# Editing a nanobody against a bacterial restriction endonuclease domain-containing protein

A tryptophan on a β-strand was the most distinctive residue of this site, which spanned strands, loops and a helix of a bacterial restriction endonuclease domain-containing protein. The binder was a nanobody (VHH). All structures here were computed, and the outcome labels reflect predictions about the interface, not measured affinities.

Target: MIEMVKVKIPVRLRGISFENVWAEQLTDGIARIKNIPCYSSKYKYMDVVSFDPETLIIQYMVVEGGYTRPRYIQSTRDPQLELEYWFDKGYLIEFYSRNMYGVCRKRNREEWKRDKEINWRTDLPANCINIYEEASNNGNP

Starting nanobody: EVQLVESGGGLVQTGDSLRLSCAASGSGYLYSDVAWFRQAPGKQRELVARVTANGEAEYADFAKVRFTISRDTAKQTVYLQMSSLRPEDTAVYYCAVLSPSWDYWGQGTQVTVSS

Folding the sequences together gives this model.
Amino acid sequence: MIEMVKVKIPVRLRGISFENVWAEQLTDGIARIKNIPCYSSKYKYMDVVSFDPETLIIQYMVVEGGYTRPRYIQSTRDPQLELEYWFDKGYLIEFYSRNMYGVCRKRNREEWKRDKEINWRTDLPANCINIYEEASNNGNP
Amino acid sequence: EVQLVESGGGLVQTGDSLRLSCAASGSGYLYSDVAWFRQAPGKQRELVARVTANGEAEYADFAKVRFTISRDTAKQTVYLQMSSLRPEDTAVYYCAVLSPSWDYWGQGTQVTVSS
Repeated sequence: MIEMVKVKIPVRLRGISFENVWAEQLTDGIARIKNIPCYSSKYKYMDVVSFDPETLIIQYMVVEGGYTRPRYIQSTRDPQLELEYWFDKGYLIEFYSRNMYGVCRKRNREEWKRDKEINWRTDLPANCINIYEEASNNGNP
Repeated sequence: EVQLVESGGGLVQTGDSLRLSCAASGSGYLYSDVAWFRQAPGKQRELVARVTANGEAEYADFAKVRFTISRDTAKQTVYLQMSSLRPEDTAVYYCAVLSPSWDYWGQGTQVTVSS
């Protein structure tokens, strides 16, 4: 039986302590993340994580799901057009509001080999703004 | 704000088919993952199927063969086609948006399968 559970990712960004994501429970206290997290880049879409069944708080990564770190975008375009655009380019998209969404995709062999992401900026549509580029979303030292 | 409305439930006999619909209303768009759950009396709510924004479907083991989830993006509607219904499929069926920002459930539609 597949069981869905809403788990909490600890975050510390702009006064937010947790964000929720849906996950597919694989066994007691182990789940696969089924959302693109809005604030966290530590736990990603399809990662398998351990969580505390009483608090629902994620404890640690069990297995990486093989998806890129999400990139967050603000856009005023029709959400259906955003969906079609990113899907055509092989990305998954998750809306957090009508104007804000995250994208990610499965890493290719080269990205796995180097533990590095291909520069997604070449895929960014015109008139879109990367919300987190300056502060945290790059993951660049 | 998203409001979900289920329809298509009813009383049917073993072996019958039904198609459930889940429609967004108001200013809502169904561009997140949408799932069907069901809850029989005295039991926990269980996942039946889910469909991603891209139209990819996943199913619980009991639903893999007999049920099909799909979405019509033009109508902002998600469907659950149920075939070869059995008495154990008797439940209230709920649709839900599985989003970190939006956690909306419909009120449910009753499916009753008589022997």

Numbering is sequential along each chain, not an antibody scheme. Each design was built on and compared with the best so far, called the incumbent.

At the start, the nanobody's CDR3 laid L98 against target W22 and paired D103 with target K6. In CDR1, Y31 touched target P79 and F95. In CDR2, E58 formed a salt bridge with target K34, which also lay close to the like-charged binder R50.

## L30→R + Y31→F + N54→R

This design was predicted to be beneficial and became the incumbent. In CDR1, L30 had lacked a steady partner, whereas R30 formed a salt bridge with target E84 and touched F87. Without the tyrosine hydroxyl, F31 settled against target L83, E84, F87 and I93, a largely hydrophobic patch suited to a plain ring.

In CDR2, R54 kept the asparagine's contact with target F87, reached G90 and hydrogen-bonded to the backbone of F87 and Y91. Binder D103 also picked up target W22. Any of the three edits could have contributed.

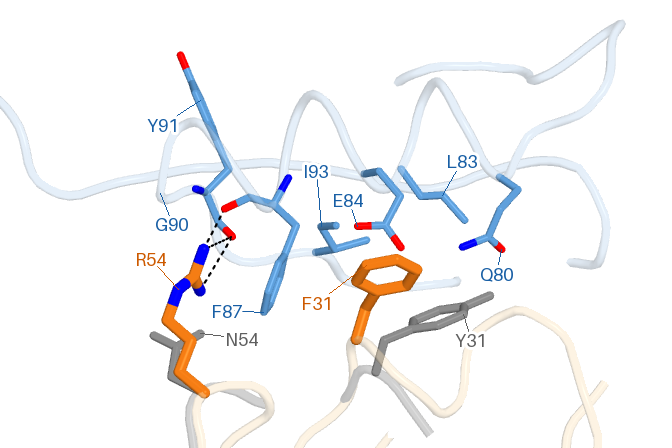
Y31→F and N54→R near target E84, F87 and Y91, with the old binder overlaid on the new pose (old side chains gray, new ones orange, target residues blue). These views use one predicted model apiece and draw its polar contacts as dashes; the text goes by what most predictions agree on, which may be fewer bonds.

## R30→P + L98→F

The pair was predicted to be strongly deleterious. R30 had supplied the salt bridge to target E84, which proline cannot make. L98 had rested on target W22 and hydrogen-bonded through its backbone to N35, and a ring may have been too bulky there. The variant could not be placed reliably, so both explanations were inferences.

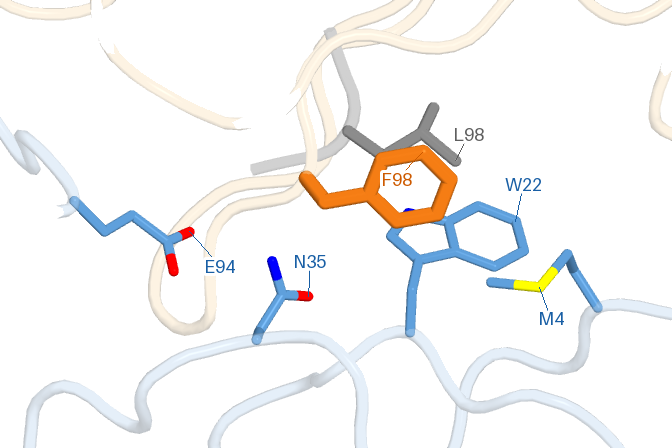
L98→F beside target M4, W22 and N35.

## F31→H + P100→T

A strongly deleterious prediction left the incumbent in place. Histidine put a polar ring where F31 had met the hydrophobic patch. In CDR3, β-branched threonine replaced a proline that had nestled against target N35, E94 and Y96. With no trustworthy model of the complex, the two effects could not be separated.

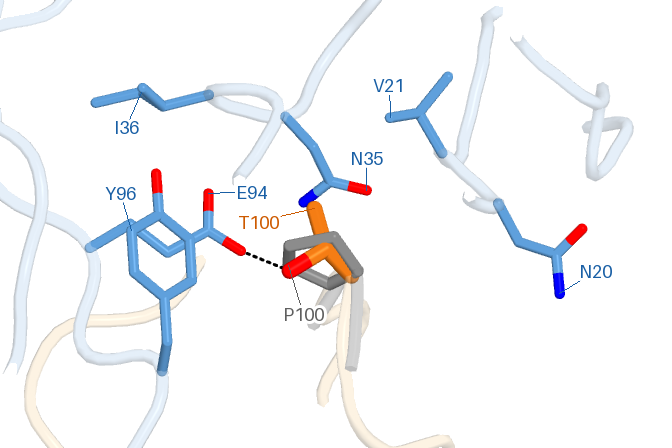
P100→T among target N35, E94 and Y96.

## R30→M + P100→M

These methionines were predicted to be strongly deleterious and were dropped. M30 kept a long side chain but lacked the charge that had paired with target E84. M100 may have needed more room than proline's niche beside target N35 offered, although the binding mode was too uncertain to tell.

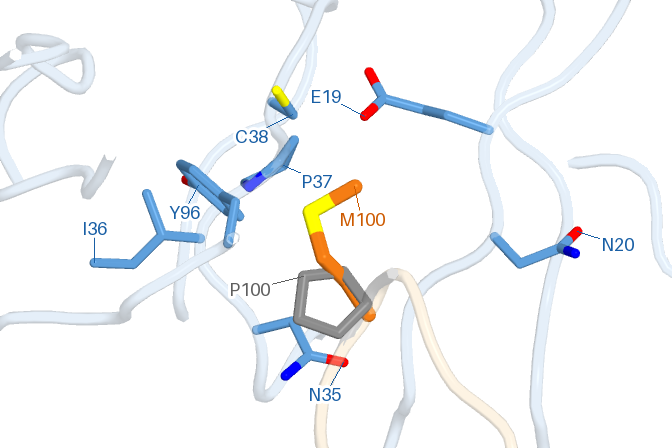
P100→M near target N20, N35 and Y96.

## F31→L + R50→H

This combination also came out strongly deleterious in the prediction. Leucine was hydrophobic but lacked the broad face that F31 had presented to target L83, F87 and I93. Replacing R50 in CDR2 might have eased repulsion from target K34, but no dependable pose emerged to show that.

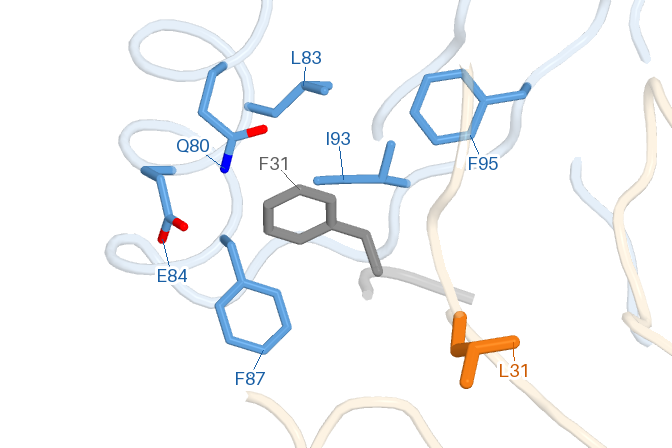
F31→L overlaid on the incumbent's pose, by target L83, F87 and I93.

## G28→T + P100→S

Predicted to be beneficial, these edits were carried forward. G28 in CDR1 had only grazed target F95, and threonine supplied a side chain to lean on it. S100 kept proline's contact with target N35 and hydrogen-bonded to E94, partly through its backbone. Unlike proline, serine has a backbone NH to donate, and it is smaller than the threonine and methionine tried earlier. Neighboring binder S99 also gained hydrogen bonds to target E94 and the F95 backbone.

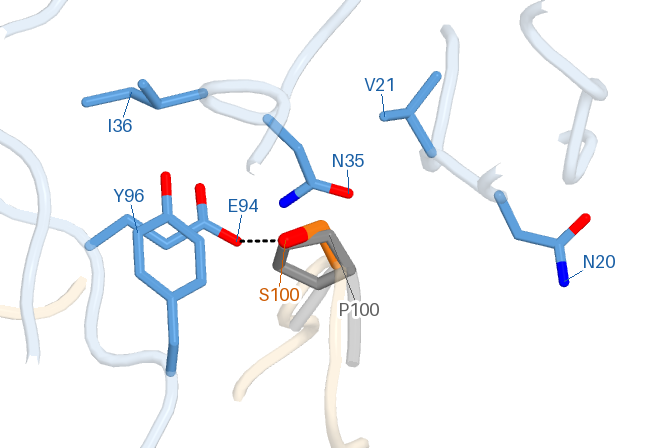
P100→S beside target N35, E94 and Y96.

## S32→T + D33→N + D103→V

The three edits together were predicted to be strongly deleterious, and the incumbent stayed. In CDR1, S32 had only brushed target F95 and D33 had no steady partner. D103, however, had held a salt bridge with target K6 and a hydrogen bond to W22. Valine can make neither, so it was the likeliest cause, though the variant had no reliable placement.

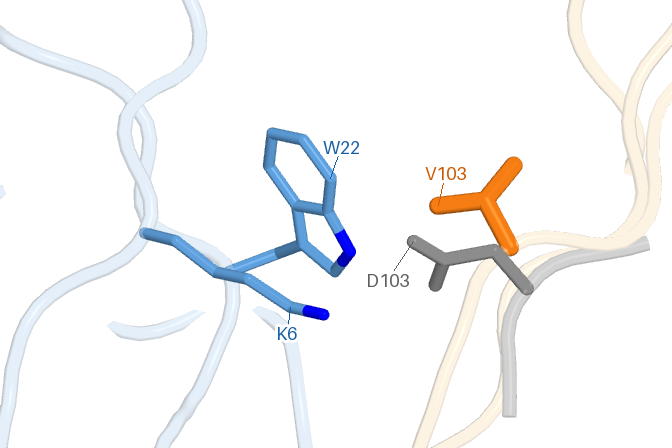
D103→V overlaid on the incumbent's pose, by target K6 and W22.

## F31→A + L98→Y

Here the predicted effect was strongly deleterious. Alanine removed a ring that by now touched target L83, E84, F87, I93 and F95, while tyrosine brought a larger, more polar group to leucine's seat on W22. A gap at one spot and crowding at the other were plausible, but the complex could not be modelled with confidence.

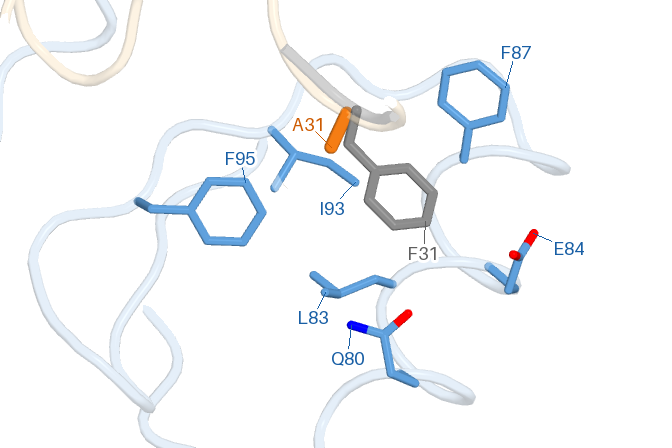
F31→A overlaid on the incumbent's pose, by target L83, F87 and F95.

## S99→R + S101→G

This CDR3 pair was predicted to be beneficial, giving a new incumbent. R99 traded serine's hydrogen bonds to target E94 and F95 for packing against F95. G101 gave up contact with target Y96 and just brushed K6. Binder S100 lost a hydrogen bond to E94, while framework F37 touched target M4. The contacts did not clearly explain the gain, though glycine may have let the loop settle more easily.

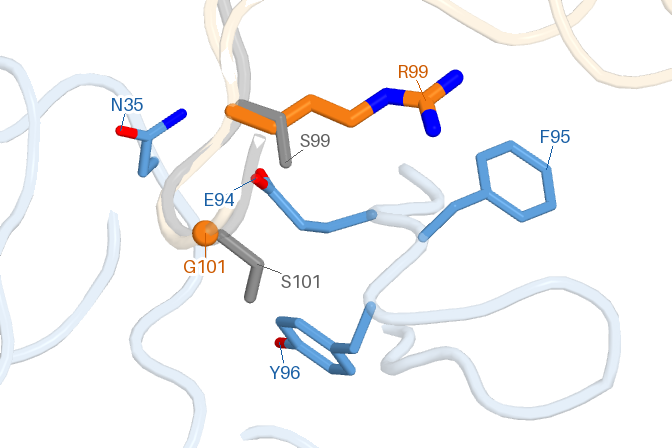
S99→R and S101→G near target E94, F95 and Y96.

## R54→Y + L98→F

The prediction for these aromatics was strongly deleterious, and neither was kept. Tyrosine could hardly reproduce the way R54's guanidinium group had hydrogen-bonded to the backbone of target F87 and Y91. F98 again put a ring in leucine's place on target W22. No credible pose was available to apportion the loss.

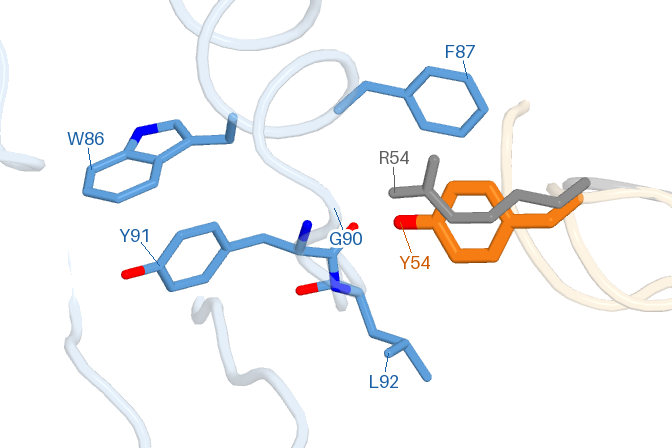
R54→Y overlaid on the incumbent's pose, by target F87, G90 and Y91.

## R30→K + F31→L

Though chemically conservative, these edits were predicted to be strongly deleterious. Lysine kept the charge that had paired with target E84, but with less reach and fewer hydrogen-bond donors. Leucine again removed the ring from the hydrophobic patch. The placement was uncertain, and since L31 had featured in an earlier setback, lysine itself might have been tolerable.

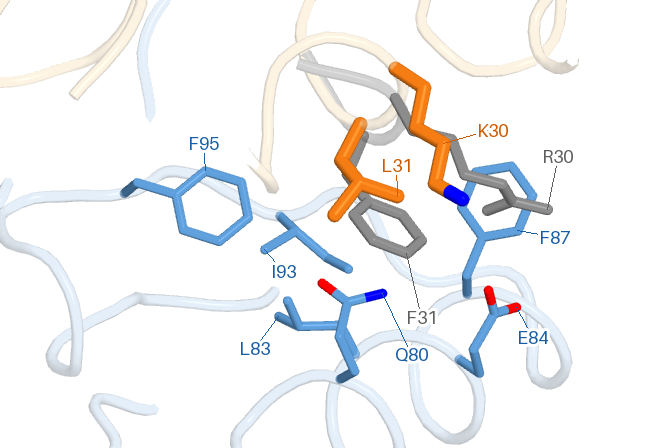
R30→K and F31→L overlaid on the incumbent's pose, by target E84, F87 and I93.

## S32→M + S100→A

This design was predicted to be neutral, so the incumbent remained. M32 lay against target F95, which serine had scarcely reached. A100 kept the backbone hydrogen bond to target E94, added one to N35 and touched both. That suggested small size and a free backbone NH mattered more at position 100 than the hydroxyl did.

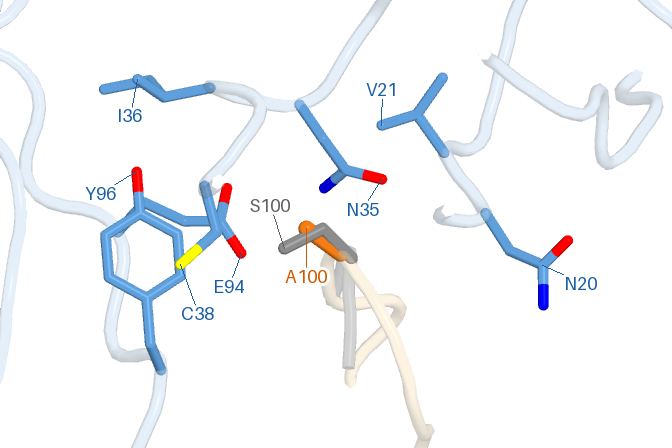
S100→A among target N20, N35 and E94.

## D33→F + L98→V + R99→Q

The trio was predicted to be strongly deleterious and was set aside. F33 met target Y45 and L92, where aspartate had only skimmed Y45. V98 preserved leucine's contacts with target W22 and N35. Q99 still touched target F95, adding E94 and a hydrogen bond to the F95 backbone. Binder F37 lost target M4, but the contacts did not account for so large a drop.

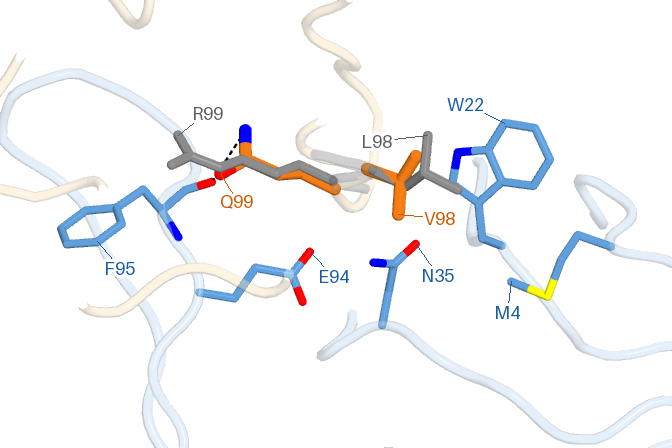
L98→V and R99→Q near target W22, E94 and F95.

## S32→Q + W102→P

These edits were predicted to be beneficial and joined the incumbent. Q32 rested on target F95, although methionine had done so too in a neutral design. Neither W102 nor P102 had a steady target contact, so proline may have acted by shaping CDR3. Consistent with that, binder R99 exchanged its packing on F95 for hydrogen bonds to that residue's backbone and, through its own backbone, to target K6. Framework D61 also reached target M1.

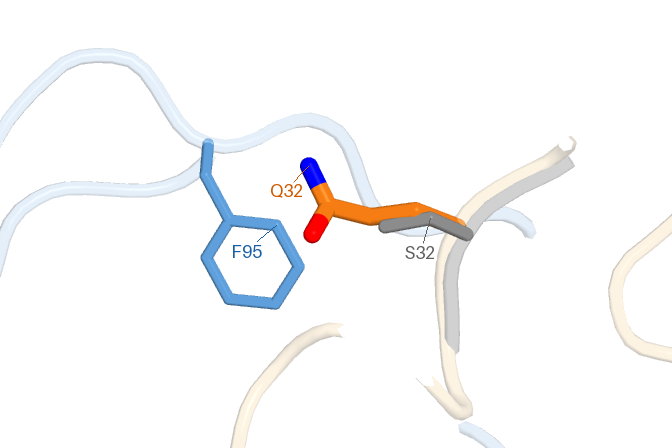
S32→Q beside target F95.

## R30→Y + G101→S + D103→Y

This set was predicted to be strongly deleterious. The tyrosines removed the charges behind the salt bridges from R30 to target E84 and from D103 to target K6. G101 had hydrogen-bonded to K6 through its backbone, but serine had occupied that position in earlier incumbents. The lost charges therefore seemed the likelier cause, with no reliable pose to confirm it.

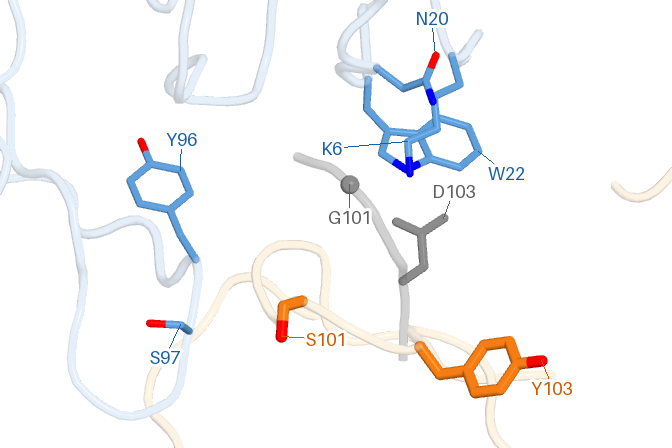
G101→S and D103→Y overlaid on the incumbent's pose, by target K6, W22 and Y96.

## The overall best design

The design that added S32→Q + W102→P finished on top, with a confidently modelled interface predicted to be far better than the starting one. It also carried G28→T + L30→R + Y31→F + N54→R + S99→R + P100→S + S101→G.

Final nanobody: EVQLVESGGGLVQTGDSLRLSCAASGSTYRFQDVAWFRQAPGKQRELVARVTARGEAEYADFAKVRFTISRDTAKQTVYLQMSSLRPEDTAVYYCAVLRSGPDYWGQGTQVTVSS

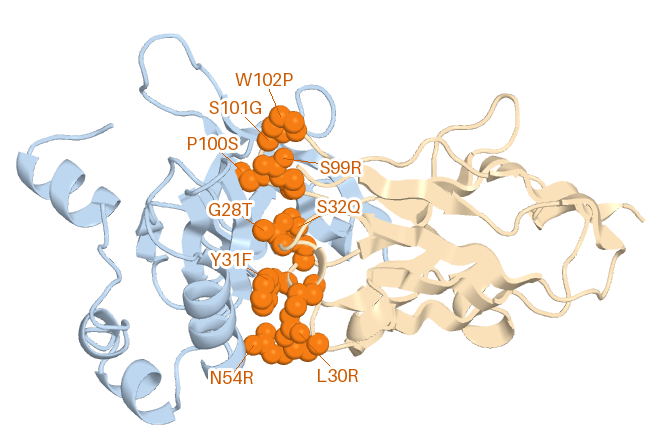
The final complex, with the target pale blue, the binder pale orange and side chains that differ from the start as orange spheres.

## What this target wants from a binder

Around the target's helix, the predictions favored phenylalanine at binder position 31 against L83, F87 and I93, arginine at 30 opposite E84, and arginine at 54 for the backbone of F87 and Y91. Binder T28 and Q32 added cover for target F95, while E58 paired with target K34.

In CDR3, they favored leucine at 98 on target W22, aspartate at 103 for target K6 and W22, and a small residue with a backbone NH at 100, beside target N35 and E94. R99, G101 and P102 accompanied predicted gains, possibly through loop shape.

The predictions argued against removing the charges at 30 or 103, shrinking F31 or making it polar, placing aromatics at 54 or 98, and enlarging position 100. Every design changed several residues at once, so these preferences remained inferences from combinations.